The target is a bacterial protein, D-alanine--poly(phosphoribitol) ligase subunit 2: MTQLDRTYSQISEFVSRAFPLAKQREIGPDDSLFDNGIIDSMGTLEVIQFLEDEFGIEVSDEEMVDDHFESINRIARLVNSKLPDGLRDGQ

The starting binder was an antibody Fv: VH: EVQLEESGGGLVTPGGSLRLSCAASGYSISDSYLSWVRQTPEKRLEWVAFISAYLGVTSYPDTVKGRFTISRDDAKNTLYLQMSSLQSEDTAMYYCTRRDYSRDYYWGRGTTLTVSS VL: QAVVTQESALTTSPGETVTLTCRSSTGTERIAYLANWVQEKPDHLFTGLIGAKNSRQAGVPVRFSGSLIGGKAALTITGAQTEDEAIYFCALNYLGRSVFGGGTKLTVL

Co-folded model of the target and the binder:
Amino acid sequence: MTQLDRTYSQISEFVSRAFPLAKQREIGPDDSLFDNGIIDSMGTLEVIQFLEDEFGIEVSDEEMVDDHFESINRIARLVNSKLPDGLRDGQ
Amino acid sequence: EVQLEESGGGLVTPGGSLRLSCAASGYSISDSYLSWVRQTPEKRLEWVAFISAYLGVTSYPDTVKGRFTISRDDAKNTLYLQMSSLQSEDTAMYYCTRRDYSRDYYWGRGTTLTVSS
Amino acid sequence: QAVVTQESALTTSPGETVTLTCRSSTGTERIAYLANWVQEKPDHLFTGLIGAKNSRQAGVPVRFSGSLIGGKAALTITGAQTEDEAIYFCALNYLGRSVFGGGTKLTVL
Repeated sequence: MTQLDRTYSQISEFVSRAFPLAKQREIGPDDSLFDNGIIDSMGTLEVIQFLEDEFGIEVSDEEMVDDHFESINRIARLVNSKLPDGLRDGQ
Repeated sequence: EVQLEESGGGLVTPGGSLRLSCAASGYSISDSYLSWVRQTPEKRLEWVAFISAYLGVTSYPDTVKGRFTISRDDAKNTLYLQMSSLQSEDTAMYYCTRRDYSRDYYWGRGTTLTVSS
Repeated sequence: QAVVTQESALTTSPGETVTLTCRSSTGTERIAYLANWVQEKPDHLFTGLIGAKNSRQAGVPVRFSGSLIGGKAALTITGAQTEDEAIYFCALNYLGRSVFGGGTKLTVL
């Protein structure tokens, strides 16, 4: 199991807890969270707070407006890119 | 029907403090995003505080940051706004607002704060 | 930061179609996702009409609809009624922050 897989699992578990529709609709790794009505900008704020608390990272204002929060996989990739080198997956 | 009822408004001198309350009935606020919005004497609407549904993440505009604190007590189904260092520009009608999981916005009837010597 | 601009006043007649617009100074393609519309009637009665992604709120008459027109959020009242005379505010909500427009006073004569 890669670090990216562990990061994905942690984010998926949080999304299911915080946004009940995600569990009800069985949201997959690449499914759009916005188009499926799982989160909006207020929900994105909750995700950001979780990421900063859980992974010890900082999400910049520019990163908040990009496609980084479109799906659980994209969020996981954003997190992995900000982890110390010793914790990142390889290419 | 769902009702939001603000209370705690009144007359305060500059520099004073006051706590507003917003009691919800008909719905539990536990899954709701909650805000305070004020309408100034010039009839402009200004957002002044937000608290998220799950993690309790708060945010404030720069005009009130450090002076206003939003909080929620889900067991009492009540939202609060603690205000300190009040200024004349804080004079307004204060509304609590609620957004539920269906993305519908609900507004209270408001409570008046007047900050005057 | 962002300024939200609305028409200050519009006049219509019963049965006519009227469109109110809402523009952000920063101009965003996502304005339809961020915008919501609220109606203020006398004695400080605020009622949410249109939410994110132009969703009509429960209990709001079908004559109210939201759309994106030329980069602006739009509220259309199809077949305006005299009780629609009110002030209509647009708000942009982003990451728990809200910016309100100045409101449009709609007169129905």

The site centred on target Asp40 and the following helical stretch, Ser41 to Phe50, flanked by Phe14, Arg17 and Ala18. Binder residues are marked VH or VL, and unmarked residues belong to the target. Numbering runs sequentially along each chain. The structures and the effect of every mutation were predicted computationally, not measured.

## Round 1: VH 33

The first mutation was VH tyrosine 33 to phenylalanine, in CDR-H1. The tyrosine lay against Met42 and hydrogen-bonded to Glu46. Computed binding fell sharply, and the starting design remained the running best. The variant could not be placed reliably on the target. Phenylalanine lacks only the hydroxyl, which suggests that this polar tip mattered beside Glu46.

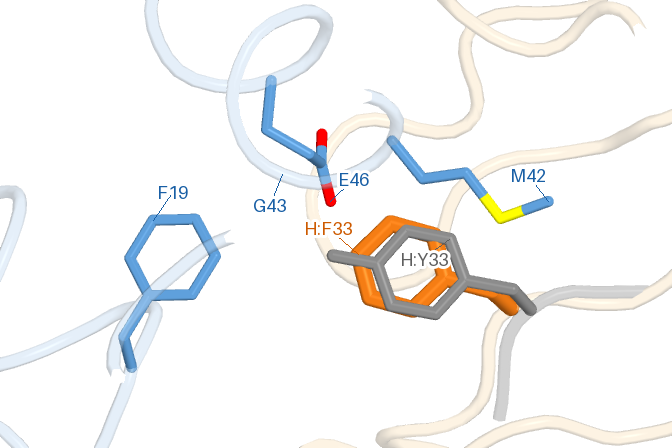
VH tyrosine 33 (gray) to phenylalanine (orange), with target Phe19, Met42, Gly43 and Glu46 in blue. Dashes in these pictures mark polar contacts in a single prediction; the description keeps to bonds found in a majority of the models.

## Round 2: VL 96

VL glycine 96 to tyrosine changed a CDR-L3 residue that just grazed Met42 and Leu45. A large drop in computed binding ruled it out. No dependable bound structure emerged; perhaps the ring had no room, or the loop needed glycine's flexibility.

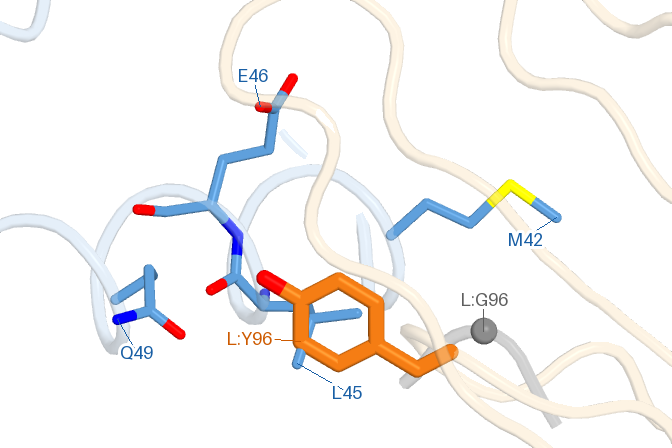
VL glycine 96 to tyrosine, overlaid near target Met42, Leu45, Glu46 and Gln49.

## Round 3: VH 99

In CDR-H3, VH arginine 99 to tyrosine replaced a residue that salt-bridged Asp40 and touched Met42. Computed binding went up, making this the running best. The tyrosine hydrogen-bonded to Asp40 and still touched Met42, while VL Lys53 gained a hydrogen bond to the Phe34 backbone. A ring tipped with a hydroxyl probably suited this pairing of methionine and acid.

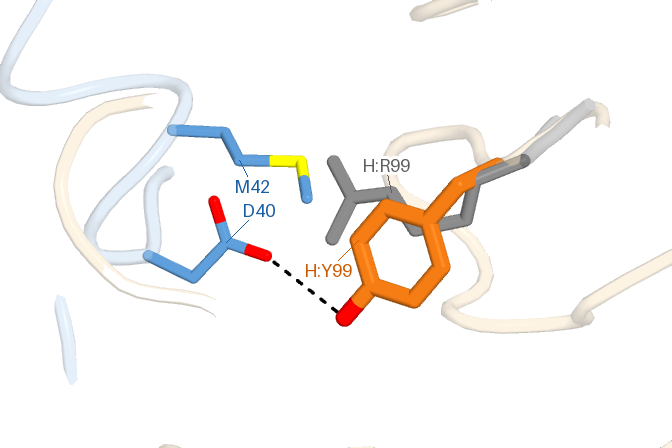
VH arginine 99 to tyrosine, with target Asp40 and Met42.

## Round 4: VH 55

Next came VH leucine 55 to isoleucine, in CDR-H2. The leucine touched Phe14, Glu46, Gln49 and Phe50, with a backbone hydrogen bond to Glu46. Computed binding went down, so leucine stayed. Isoleucine kept those contacts, although the salt bridge from VL Arg30 to Asp66 disappeared. The local contacts did not explain the drop.

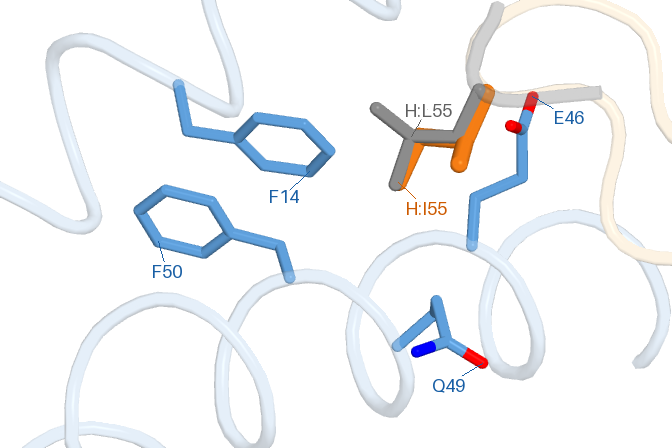
VH leucine 55 to isoleucine, with target Phe14, Glu46, Gln49 and Phe50.

## Round 5: VH 55, 101 and 103

This round combined VH leucine 55 to isoleucine, VH tyrosine 101 to phenylalanine and VH arginine 103 to asparagine. The leucine sat as before; in CDR-H3, the tyrosine touched Leu21 and the arginine brushed Gly37 and Ile39. The set lowered computed binding and was discarded. VH Ile55 kept leucine's contacts, VH Phe101 lost Leu21, VH Asn103 grazed Asp40, and VL Lys53 lost its bond to Phe34. Isoleucine had already hurt alone, so the other mutations' share was unclear.

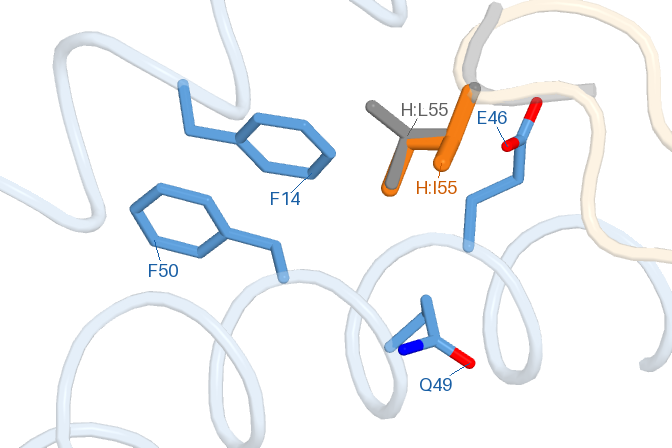
VH leucine 55 to isoleucine, one of this round's mutations, with target Phe14, Glu46, Gln49 and Phe50.

## Round 6: VL 33

VL tyrosine 33 to valine altered a CDR-L1 residue with no lasting hold on the target. Computed binding declined, and the tyrosine was retained. Valine made no consistent contact either, so any cause was probably indirect, such as weaker support for the loop.

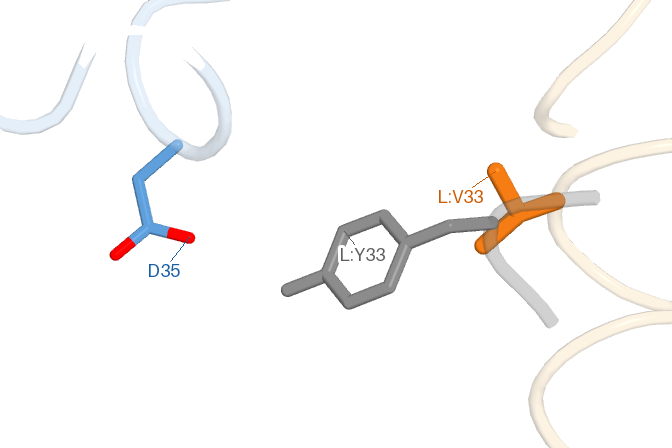
VL tyrosine 33 to valine, with target Asp35.

## Round 7: VH 52, VH 103 and VL 30

VH serine 52 to lysine came with VH arginine 103 to methionine and VL arginine 30 to phenylalanine. The CDR-H2 serine hydrogen-bonded to Glu46, VH Arg103 skimmed Gly37 and Ile39, and VL Arg30 in CDR-L1 salt-bridged Asp66. Computed binding plunged, and none was kept. The complex was too uncertain to read contacts from. Crowding beside Glu46 or removing the salt bridge could have contributed, but neither was tested alone.

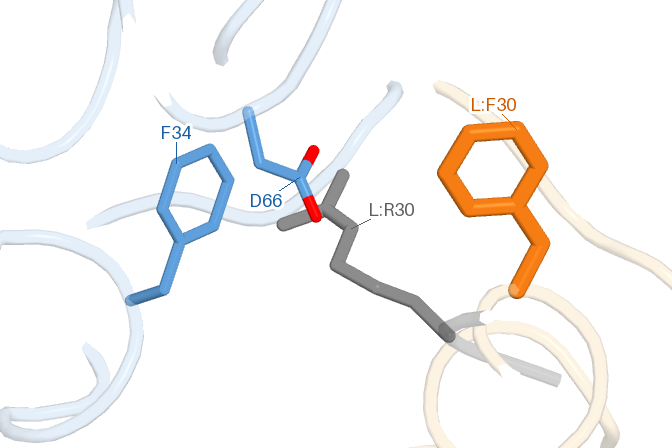
VL arginine 30 to phenylalanine, overlaid near target Phe34 and Asp66.

## Round 8: VH 101

VH tyrosine 101 to lysine replaced the ring resting on Leu21. With computed binding down, the running best stood. Lysine found no stable partner. Phenylalanine had also lost Leu21 in round 5, hinting that this contact depended on the whole tyrosine side chain.

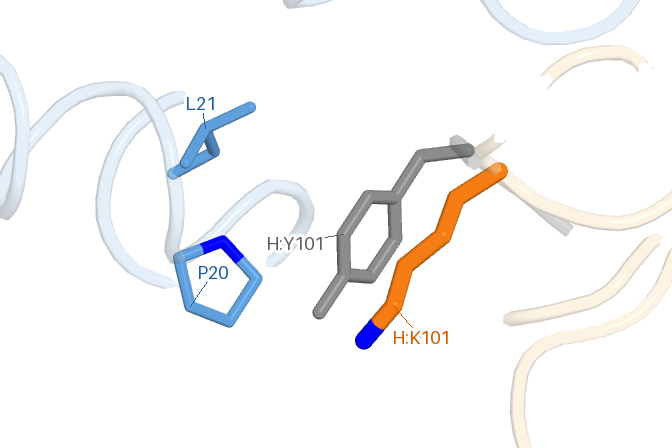
VH tyrosine 101 to lysine, with target Pro20 and Leu21.

## Round 9: VH 33 and VL 33

VH tyrosine 33 to leucine was paired with VL tyrosine 33 to leucine. In the running best, the former touched Met42 and Glu46, while the latter had no regular contact. Computed binding decreased, so both tyrosines stayed. VH Leu33 kept Met42 but lost Glu46, VL Leu33 brushed Ser41 and Asp66, and VH Tyr101 shifted from Leu21 to Phe19. Either mutation might have been responsible, since both positions had been sensitive alone.

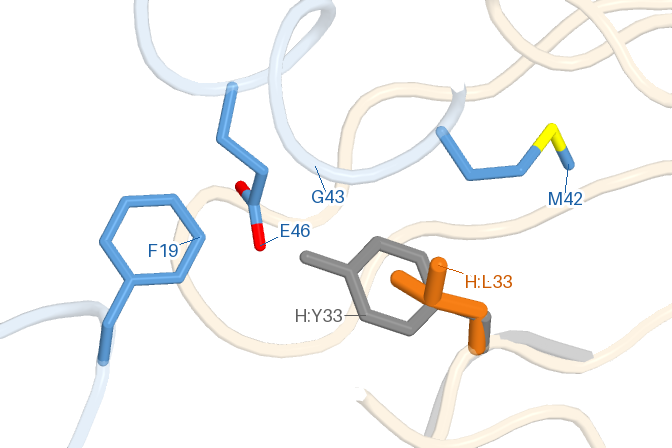
VH tyrosine 33 to leucine, with target Phe19, Met42, Gly43 and Glu46.

## Round 10: VL 31 and 32

VL isoleucine 31 to threonine and VL alanine 32 to leucine changed CDR-L1 neighbours, neither in steady contact with the target. Computed binding rose, and both entered the running best. The new residues made no consistent contacts at this stage either, leaving the gain unexplained.

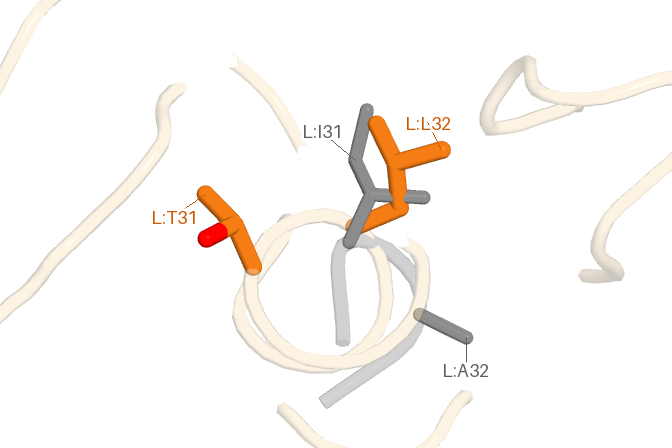
VL isoleucine 31 to threonine and VL alanine 32 to leucine, overlaid, with no target residue near enough to draw.

## Round 11: VL 93

In CDR-L3, VL asparagine 93 to aspartate changed a residue lying against Met42. This raised computed binding and was carried forward. Aspartate still touched Met42, while VL Leu32 now reached Val65 and VL Leu95 reached Met64. Since aspartate adds charge with little change in shape, it may have acted by resettling the VL loops.

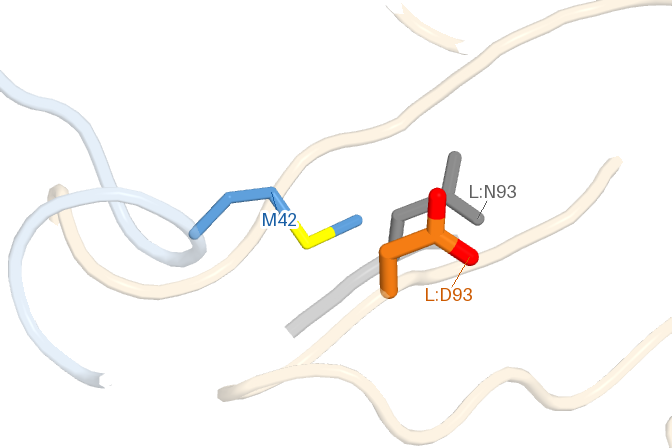
VL asparagine 93 to aspartate, with target Met42.

## Round 12: VL 31

VL threonine 31 to serine trimmed a residue that by now touched Asp66 and hydrogen-bonded to it. Computed binding held about level, and threonine stayed. Serine made the same contacts, suggesting that the shared hydroxyl sufficed and the methyl group added little.

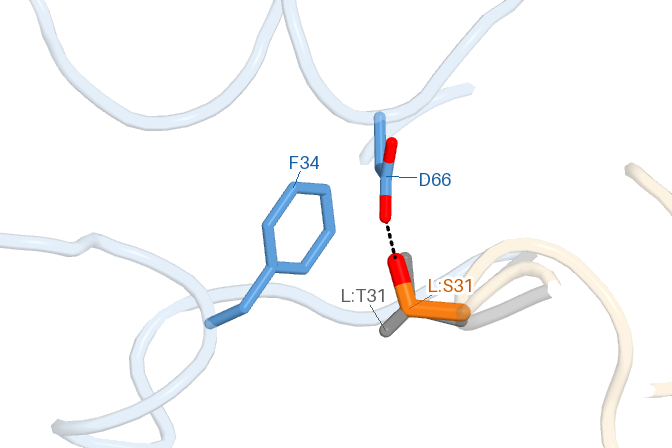
VL threonine 31 to serine, with target Phe34 and Asp66.

## Round 13: VH 57, VL 34 and VL 97

The mutations were VH valine 57 to isoleucine, VL leucine 34 to aspartate and VL arginine 97 to glutamate. The CDR-H2 valine touched Leu45 and Gln49, and the CDR-L1 leucine touched Asp40, Ser41 and Met42. The CDR-L3 arginine had no regular target partner. Computed binding went up, and all three joined the running best.

VH Ile57 kept valine's contacts, and VL Glu97 remained unengaged. VL Asp34 hydrogen-bonded to the Ser41 backbone, despite sitting near the similarly charged Asp40. Elsewhere, VH Arg103 bonded to the backbones of Phe34 and Ile39 and VH Asp31 reached Pro20, while VH Leu55 lost Phe50 and VL Leu95 lost Met64. The new hydrogen bonds may have outweighed the repulsion, but no single mutation could be credited.

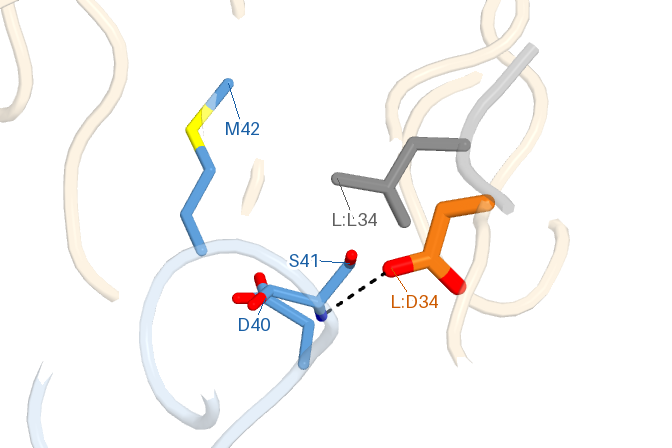
VL leucine 34 to aspartate, with target Asp40, Ser41 and Met42.

## Round 14: VL 95

VL leucine 95 to serine shortened a CDR-L3 residue that lay across Thr44, Leu45 and Ile48 and made a backbone hydrogen bond to Ser41. Computed binding dropped, so leucine was kept. Serine only grazed Ser41 and Leu45. VL Asp34 gained a hydrogen bond to Ser41, but VL Leu32 lost its own, and VH Asp31 left Pro20. A small polar residue probably could not cover this largely hydrophobic helix face.

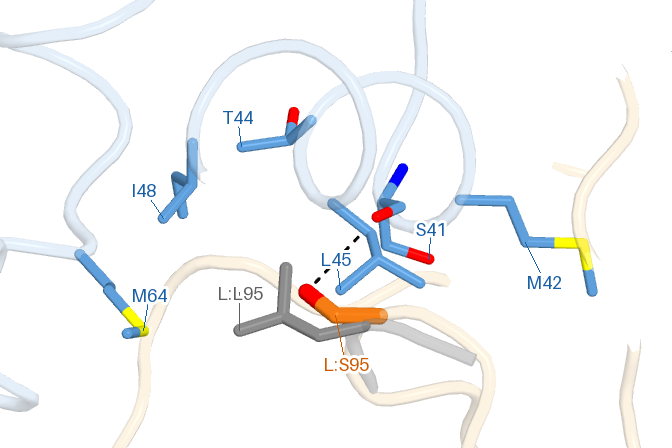
VL leucine 95 to serine, with target Ser41, Thr44, Leu45 and Ile48 among the residues drawn.

## Round 15: VH 57

VH isoleucine 57 to proline altered the residue resting on Leu45 and Gln49. Computed binding fell steeply, and isoleucine remained. Proline kept both contacts, and others appeared at Phe50, Met64 and Asp66. However, VH Tyr33 lost its hydrogen bond to Glu46, VH Ser52 stopped packing against that residue, and VH Asp31 left Pro20. Proline's constrained backbone may have distorted CDR-H2 and disturbed the arrangement around Glu46.

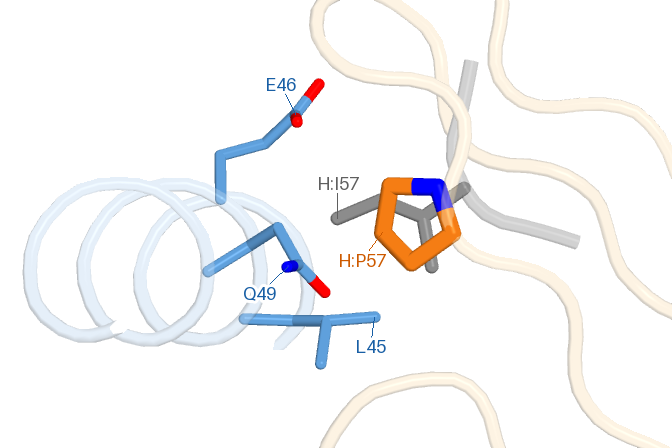
VH isoleucine 57 to proline, with target Leu45, Glu46 and Gln49.

## Round 16: VL 52

In CDR-L2, VL alanine 52 to lysine lengthened a side chain touching Asp40. Computed binding was essentially unchanged, and alanine stayed. Lysine formed a salt bridge with Asp40, but VH Arg103 lost its bonds to the Phe34 and Ile39 backbones, and VH Asp31 lost Pro20. The gain and losses plausibly cancelled.

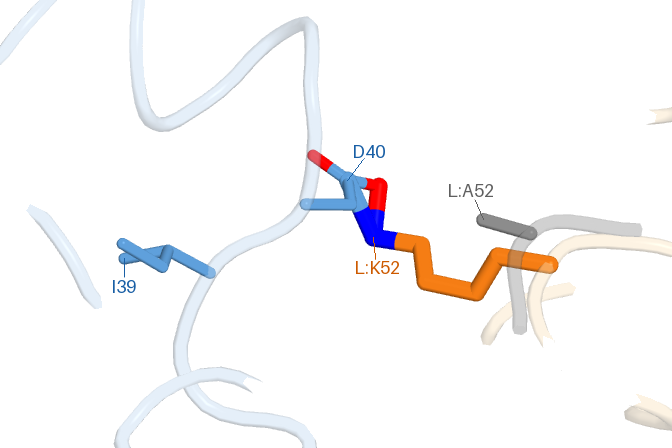
VL alanine 52 to lysine, with target Ile39 and Asp40.

## The resulting design and the target's preferences

The overall best came from round 13: VH: EVQLEESGGGLVTPGGSLRLSCAASGYSISDSYLSWVRQTPEKRLEWVAFISAYLGITSYPDTVKGRFTISRDDAKNTLYLQMSSLQSEDTAMYYCTRYDYSRDYYWGRGTTLTVSS VL: QAVVTQESALTTSPGETVTLTCRSSTGTERTLYDANWVQEKPDHLFTGLIGAKNSRQAGVPVRFSGSLIGGKAALTITGAQTEDEAIYFCALDYLGESVFGGGTKLTVL

It carried VH Ile57 and VH Tyr99, along with VL Thr31, VL Leu32, VL Asp34, VL Asp93 and VL Glu97. Its computed binding was far above the start's, and its interface was confidently predicted.

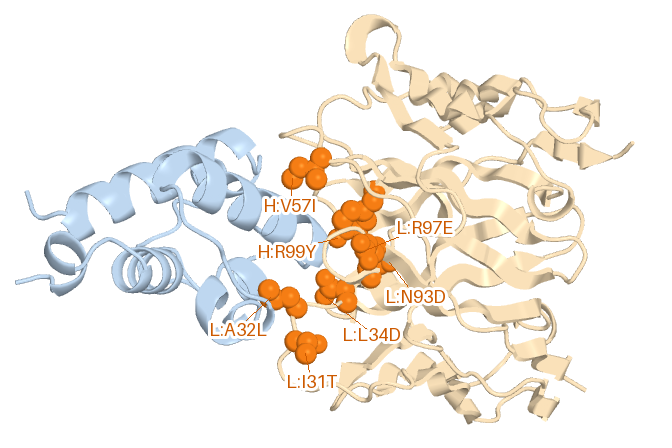
The whole final complex, with the target pale blue, the binder pale orange and side chains that differ from the start as orange spheres.

The predictions favored hydrogen-bonding partners around Glu46: hydroxyls from VH Tyr33 and VH Ser52, and backbone bonds from VH Tyr54 and VH Leu55. They favored aromatic rings around Met42, including VH Tyr99, which also bonded to Asp40, and tyrosine at VH 101 beside Leu21. Aliphatic side chains suited VH 55, VH 57 and VL 95 along the helix. VL Leu32 ended up against a patch including Phe34, Met64, Val65 and Phe69, though it was never tested alone. Aspartate was preferred to asparagine at VL 93, and either small hydroxyl residue served at VL 31.

The same predictions argued against replacing tyrosine 33 in either chain, adding bulk at VL 96, or placing serine at VL 95, isoleucine at VH 55 or proline at VH 57. Charge pairing alone was a poor guide: an added salt bridge to Asp40 brought no computed gain, whereas trading one for a tyrosine's ring and hydrogen bond did.